Student: How does a nanobody grip a largely helical site where hydrophobic side chains lie among both acids and bases? The target is a DUF86-containing protein from Desulfofervidus auxilii.

Target sequence: MILKERIIKERVKELKEVIENLKEISQLSQDEFVSSYKHYWLAERGLQLAAEILFDIGNHILAGYYKISAKDYEDILDKLKEMKVISPNLRNRLLGLGGFRNILVHEYLIIDRNKIYDELKTGLIDFEDFIKETISWLKKVK

Starting nanobody: DVQLQESGGGLVQAGGSLRLSCAASGSISSISQLGWWRQAPGKEREFVARIWMEDVTVLADSVKGRFTISIDSAENTLALQMNRLKPEDTAVYYCFARRGREYWGQGTQVTVSS

Folding the sequences together gives this model.
Amino acid sequence: MILKERIIKERVKELKEVIENLKEISQLSQDEFVSSYKHYWLAERGLQLAAEILFDIGNHILAGYYKISAKDYEDILDKLKEMKVISPNLRNRLLGLGGFRNILVHEYLIIDRNKIYDELKTGLIDFEDFIKETISWLKKVK
Amino acid sequence: DVQLQESGGGLVQAGGSLRLSCAASGSISSISQLGWWRQAPGKEREFVARIWMEDVTVLADSVKGRFTISIDSAENTLALQMNRLKPEDTAVYYCFARRGREYWGQGTQVTVSS
């Protein structure tokens, strides 16, 4: 019990740090962002890490507290909603995140940099809301 | 700001097909998250389909295997191909984009008669 909570809290801290770094990159202009591999490669890797940590947190919750073994990335999100760890609205905003992560891992050389920039401007709130809802859930489950 | 305009709705018999289109005021290929939602009379708006990065598609369970979401870069449109339509698919269909905030079209009516 206490080890399960500590692991989840550590992963949440890691996710917060990744999101803070991505926010710094998101403050660049679009021209600055797309013109340097140092920016868009970091953003791509950061978004990949954020997605992986989110799913890792989800798996730790499902396996550790509910004894559920999810089948794939989308099943993690479904089960988290079913167990009321995350809201239906947040689950809907996260649909497809597993596929998005797979693009970053497998198709990284052909990724549209403008779309990565758009994701930095649009999607970080989803990760922030996941953190908030996970922390709220942890308080309830003690 | 993103302005969205749907077209292609109409009346179709059960088992038929329709293709919805959504035009955007800017380059649609620069928007990471695009999708379709629908609202039947007296019901809440519900998720239908999403496309991320022009490649990752997600469909609601109720439409999997029947609907396909895609981007037509040449026409600068988001499309929803709807096959094997059922009366329960009757709804107003809304084009949706996220770019910092959420943007919605005005909707297009799809009516499926038995």
């Amino acid at each position: 019990m206490i080890l399960k909570e500590r692991i989840i809290k550590e992963r949440v801290k890691e996710l917060k740090e990744v999101i803070e770094n991505l926010k710094e990159i998101s403050q660049l202009s679009q021209d600055e962002f797309v013109s340097s591999y140092k920016h868009y490669w970091l953003a791509e890797r950061g978004l990949q890490l954020a997605a992986e940590i989110l799913f890792d947190i989800g798996n730790h919750i499902l396996a550790g507290y509910y004894k559920i073994s999810a089948k794939d990335y989308e099943d993690i999100l479904d089960k988290l909603k079913e167990m009321k760890v995350i809201s239906p609205n947040l689950r809907n905003r996260l649909l497809g995140l597993g596929g998005f992560r797979n693009i970053l891992v497998h198709e990284y050389l052909i990724i549209d940099r403008n779309k990565i920039y758009d994701e930095l401007k649009t999607g970080l709130i989803d990760f922030e809301d996941f953190i908030k809802e996970t922390i709220s859930w942890l308080k309830k489950v003690k | 700001d993103v302005q969205l305009q749907e077209s292609g709705g109409g009346l179709v018999q059960a088992g038929g097909s329709l293709r919805l289109s959504c035009a955007a005021s800017g380059s649609i290929s620069s928007i990471s998250q695009l999708g379709w939602w629908r609202q039947a009379p007296g019901k809440e708006r519900e998720f239908v389909a999403r496309i991320w990065m022009e490649d990752v598609t997600v469909l609601a369970d109720s439409v999997k295997g029947r609907f396909t979401i895609s981007i037509d870069s040449a026409e600068n449109t988001l499309a929803l191909q709807m096959n094997r339509l059922k009366p329960e698919d009757t709804a107003v269909y809304y084009c949706f984009a996220r770019r910092g905030r959420e943007y919605w079209g005005q909707g297009t009516q799809v009516t499926v008669s038995s």

Tutor: The structures and binding effects, however plausible, are computed rather than measured. Numbering is sequential along each chain, not an antibody scheme. Initially, the binder's CDR1 meets target K115, D118 and E119, CDR2 covers the patch from target L95 to I103, and CDR3 reaches target D118, T122 and D126. Each mutant is compared with its parent, the best design so far.

Student: Should I prioritize I31E when choosing binders to make?

Tutor: No, predicted binding falls sharply. In CDR1, I31 only grazes target K115 and D118, and the mutant cannot be placed reliably. Repulsion between the new acid and D118 may be responsible.

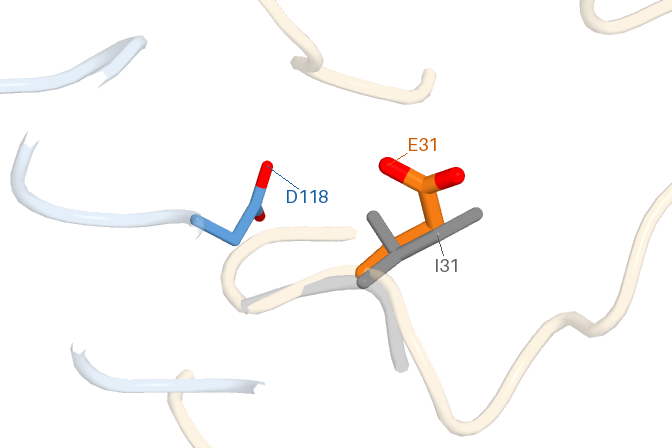
I31E beside target D118, with the old side chain gray, the new one orange and target residues blue. Each close-up shows one of several predicted models, with close polar atoms joined by dashes; a bond that most other predictions lack is treated as absent in the text.

Student: E54D would impair recognition of the target. True?

Tutor: Not true; recognition is predicted to improve, so this becomes the parent. Either acid at this CDR2 position rests against target K115 and forms a salt bridge with it. Binder I31 gains a backbone hydrogen bond to K115, so the shorter acid may let neighbouring loops settle differently.

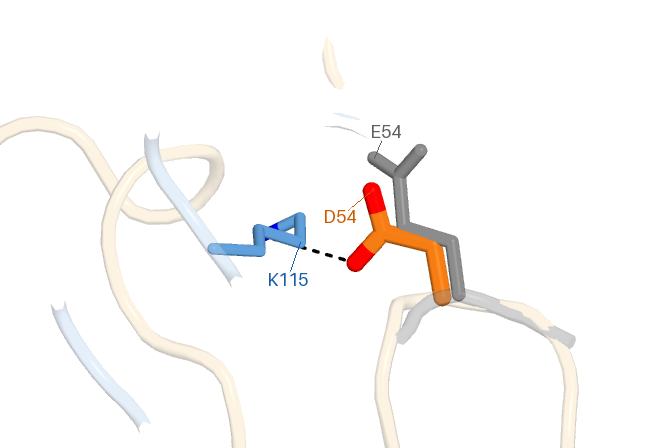
E54D beside target K115.

Student: Is complex formation favoured or disfavoured by R50F?

Tutor: Strongly disfavoured, in the prediction. R50 in CDR2 lies against target R93 and hydrogen-bonds to the backbone of R93 and L95. A phenyl ring cannot donate those bonds, which may be why no convincing complex emerges.

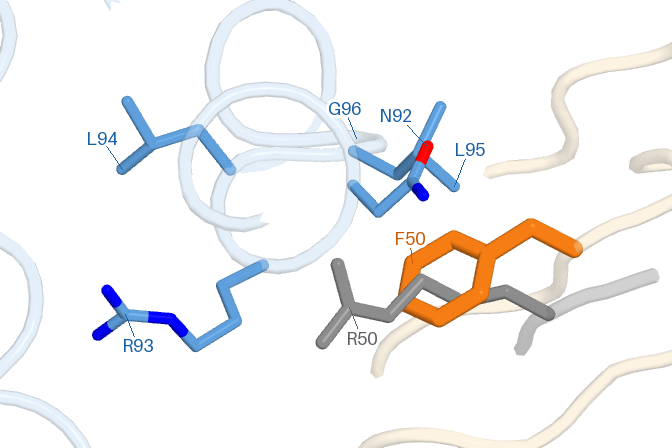
R50F with target residues N92 through G96.

Student: With D54Q, D55G, R98I and G100F, is the mutant stronger or weaker than the parent?

Tutor: Predicted to be much weaker, with no dependable binding geometry. The parent's D54 and R98 form salt bridges with target K115 and D126, its D55 touches target I103, and its G100 backbone bonds to target T122. Removing both bridges could be costly, but no single change can be blamed.

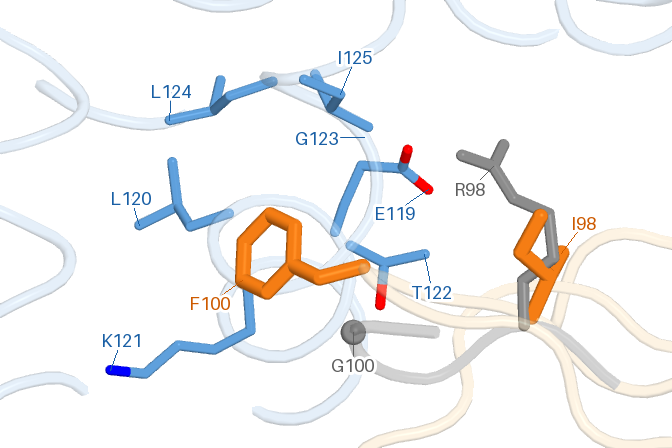
G100F and R98I laid onto the parent's pose, near target E119 through I125.

Student: Does the V58F mutant bind less well than the parent?

Tutor: Yes, it is expected to. V58 in CDR2 contacts target L95; phenylalanine keeps that contact and also reaches target E74. The contacts alone don't explain the decline, though a rigid ring may fit awkwardly.

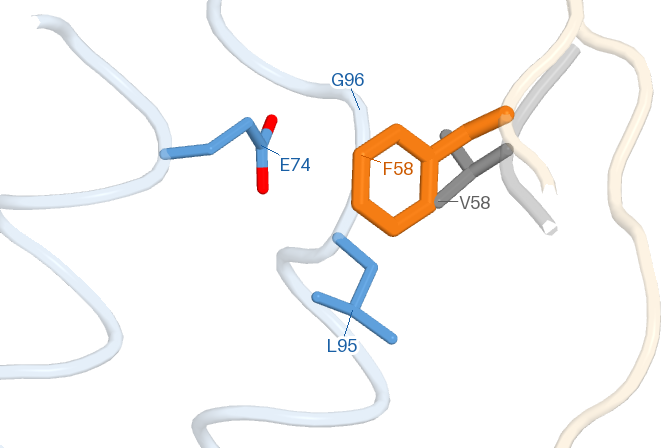
V58F with target E74, L95 and G96.

Student: Should I prioritize the combination of V56S, R98N, R99Y and G100L?

Tutor: No, computed binding drops steeply, and the mutant's placement is uncertain. In the parent, V56 covers target G99 and I103, while CDR3's R98 and R99 pair with target D126 and D118, and G100 bonds to target T122. Lost hydrophobic contact and lost charge pairing could both contribute.

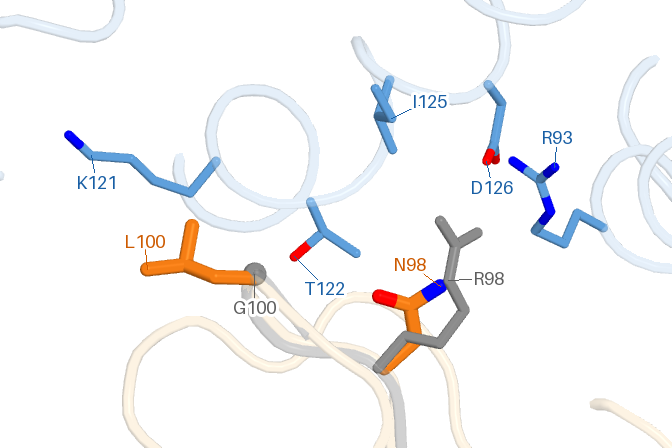
R98N and G100L laid onto the parent's pose, near target R93, T122 and D126.

Student: Together, V56L, V58A and R98K would impair recognition. True?

Tutor: True, and severely, by prediction; no trustworthy pose remains. The binder's valines had fitted against target G99, I103 and L95, and now one grows while the other shrinks. Lysine keeps the charge that faced target D126 but lacks arginine's flat, branched tip. Any of these could matter.

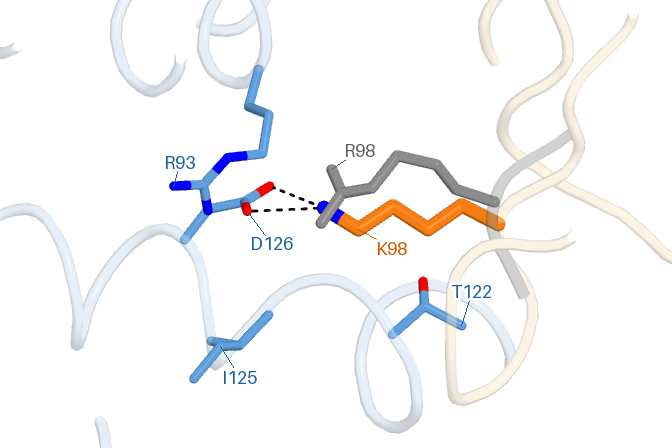
R98K with target R93, T122, I125 and D126.

Student: Do S30T, D54E, D55R and R99S together favour or disfavour complex formation?

Tutor: They are predicted to favour it, and all four pass into the new parent. Binder R55 keeps the contact with target I103 and adds a salt bridge to target E107, an attractive explanation, though not an isolated one. The restored E54 still pairs with target K115, T30 remains peripheral, and S99 replaces a salt bridge to target D118 with a hydrogen bond. Binder V56 also gains contact with target G96.

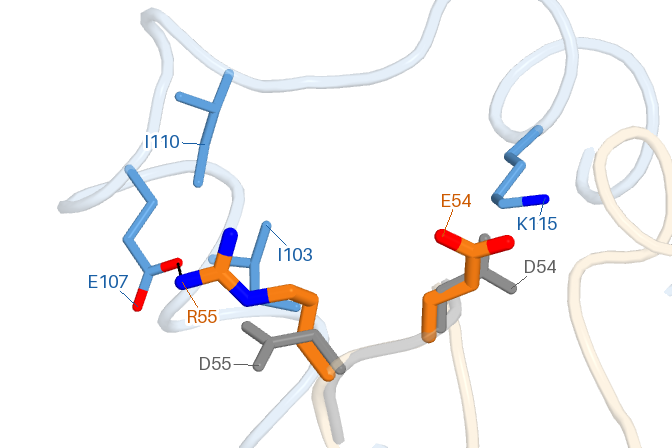
D55R and D54E with target I103, E107, I110 and K115.

Student: Does R55F make a stronger binder or a weaker one?

Tutor: Neither; modelled binding is about equal, so R55 stays. Phenylalanine gives up the bridge to target E107 but touches target I110 as well as I103. Added hydrophobic contact may offset the lost charge pair.

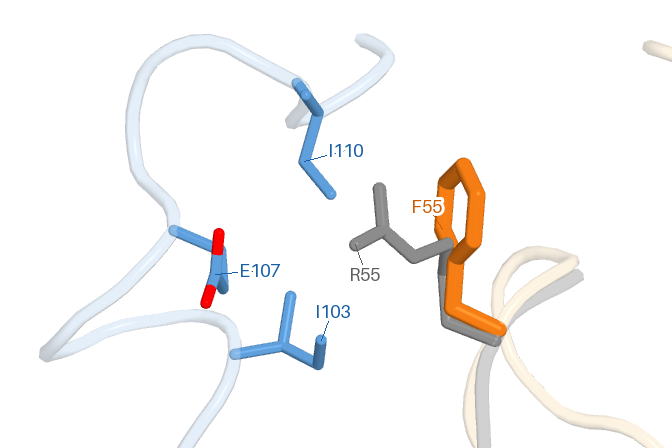
R55F with target I103, E107 and I110.

Student: Does the mutant with S29R, S99L and G100Y bind less well?

Tutor: Yes, far less well in the prediction. In CDR1, R29 keeps its backbone bond to target K115 and adds a salt bridge to target D112. However, CDR3 loses hydrogen bonds to target D118 and T122, which the bulkier L99 and Y100 hardly engage, and binder R50 loses its bond to target R93. Those losses may outweigh the new bridge.

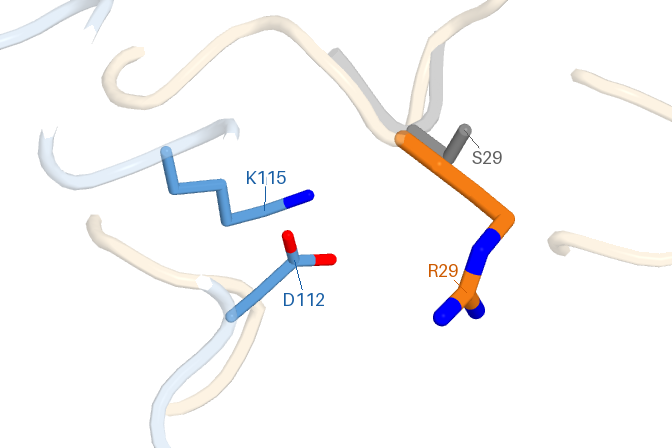
S29R with target D112 and K115.

Student: Is R98Y worth prioritizing?

Tutor: No, expected binding falls a long way, leaving no reliable pose. Although binder R98 sits near the like charge of target R93, it nestles against R93 and T122 and pairs with target D126. Tyrosine cannot supply that salt bridge, a likely cause.

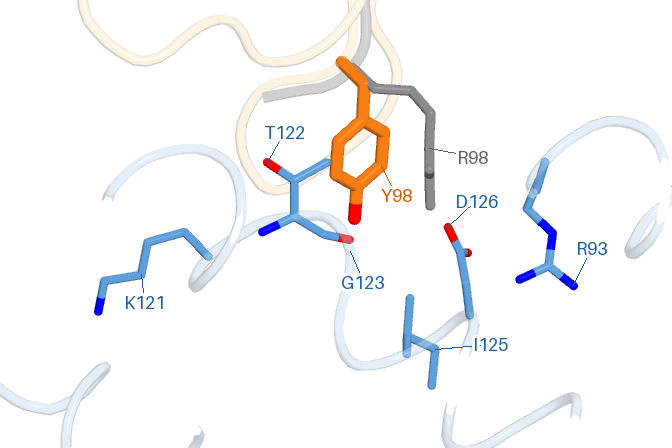
R98Y laid onto the parent's pose, near target R93, T122 and D126.

Student: Is it true that S99Y would impair recognition?

Tutor: Yes, predicted recognition suffers. Binder S99 hydrogen-bonds to target D118, whereas tyrosine merely leans on it. Binder W52 and R98 gain bonds to the target's backbone, apparently too little to compensate.

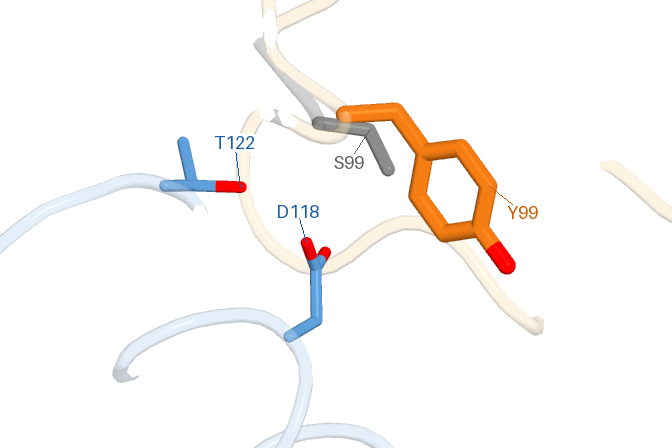
S99Y with target D118 and T122.

Student: Is complex formation favoured or disfavoured by I28V?

Tutor: Neither, as modelled, so the parent keeps I28. This CDR1 residue just brushes target K115. Valine makes a backbone hydrogen bond to it, without evident benefit.

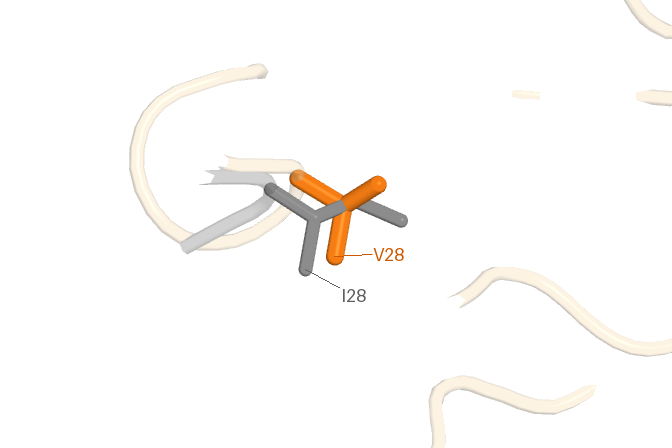
I28V, with no target residue close enough to be drawn.

Student: Which describes the S32Q mutant, stronger or weaker?

Tutor: Much weaker, by prediction. S32 in CDR1 tucks against target K115, D118 and E119, hydrogen-bonding to E119 and, through its backbone, to D118. Glutamine keeps the backbone bond but loses the E119 bond and the K115 contact. It is probably too long for this spot.

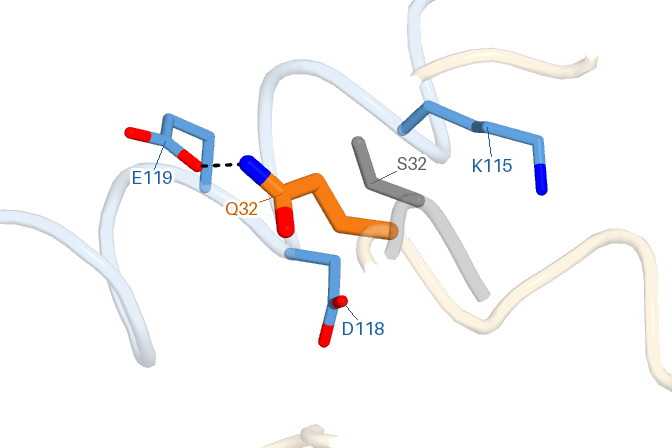
S32Q with target K115, D118 and E119.

Student: Does the S32K mutant bind less well than the parent?

Tutor: Yes, computed binding is far poorer, with no credible placement. Lysine might seem to complement target D118 and E119, but serine's close fit and hydrogen bond appear to matter more than charge. Target K115 could also repel it.

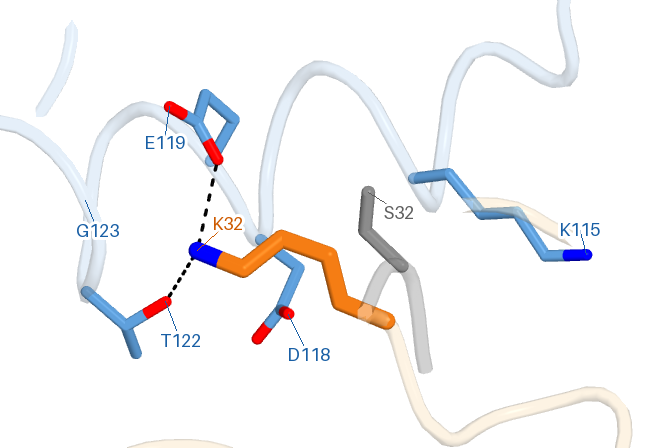
S32K with target K115, D118, E119 and T122.

Student: Should I give R98N priority on its own?

Tutor: No, predicted binding falls heavily. Asparagine still touches target T122, but the bridge to target D126 disappears, as does binder G100's backbone bond to T122. This suggests that arginine's reach and charge anchor CDR3.

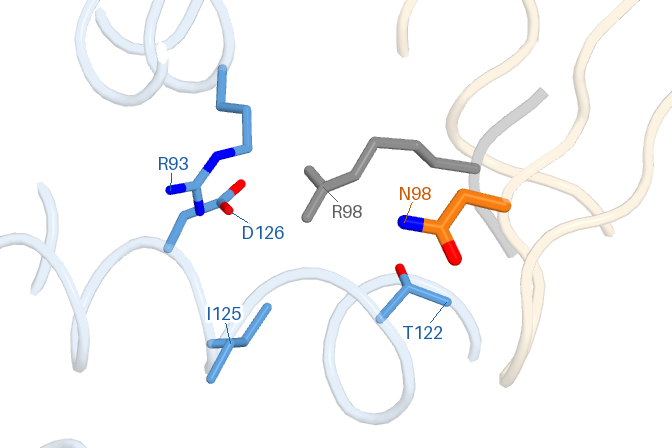
R98N with target R93, T122, I125 and D126.

Student: Combining T30P, S32D, R50K and S99D would impair recognition. True?

Tutor: True, the predicted damage is large. Binder D32 loses serine's bonds and faces the like charge of target E119, while D99 loses the bond to target D118. K50 still bonds to the target backbone at R93 and L95 but not N92, and P30 stays marginal. Acids facing an acidic patch are plausible culprits, though the effects can't be separated.

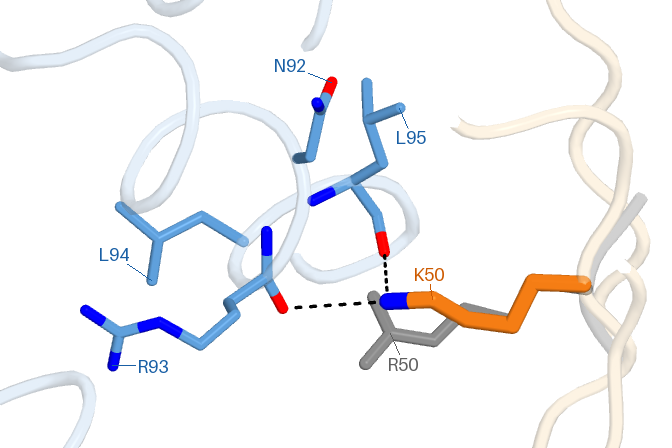
R50K with target residues N92 through L95.

Student: Is complex formation favoured or disfavoured by S29D, W52R and V58I?

Tutor: Favoured, the prediction says, and all three are kept. In CDR2, W52 lay across target L95, G96, L97 and F100 and hydrogen-bonded to target E119. Arginine gives up much of that packing but forms a salt bridge with E119 and bonds to L95's backbone. Binder I58 reaches target E74 and G96 as well as L95, while D29 retains the backbone bond to target K115. Charge pairing and fuller packing at position 58 may both help, but neither is tested alone.

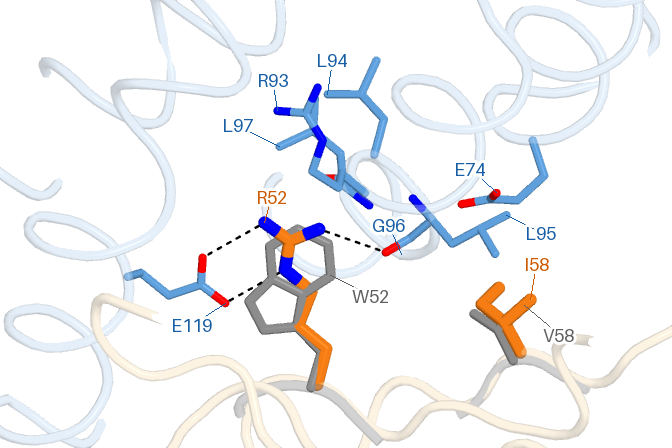
W52R and V58I with target E74, L95, G96 and E119.

Student: Which design comes out best overall?

Tutor: That mutant, whose interface is confidently modelled and whose predicted binding is far better than the starting design's.

Its sequence: DVQLQESGGGLVQAGGSLRLSCAASGSIDTISQLGWWRQAPGKEREFVARIRMERVTILADSVKGRFTISIDSAENTLALQMNRLKPEDTAVYYCFARSGREYWGQGTQVTVSS

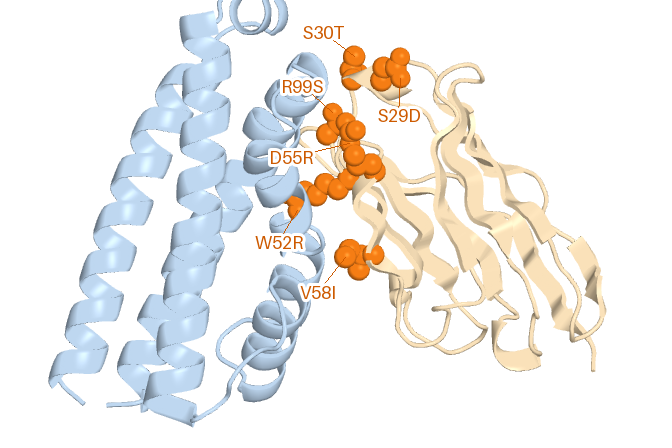
The final complex, with the target pale blue, the binder pale orange and side chains that differ from the start as orange spheres.

Student: So what does this target want from a binder?

Tutor: The predictions favour hydrophobic contact surrounded by matched charges. Binder F47, M53, V56 and I58 cover the patch around target L95, F100 and I103. Binder R52, E54, R55 and R98 pair with target E119, K115, E107 and D126, respectively, although position 54 also accepts aspartate and position 55 phenylalanine.

Single changes argue most strongly for keeping a small serine at binder position 32, an arginine at 50 to bond to the target's backbone, and an arginine at 98. Serine at 99 and glycine at 100 preserve CDR3's hydrogen bonds. The predictions disfavour glutamate at 31, long side chains at 32, and the aromatic replacements tried at 50, 58, 98 and 99.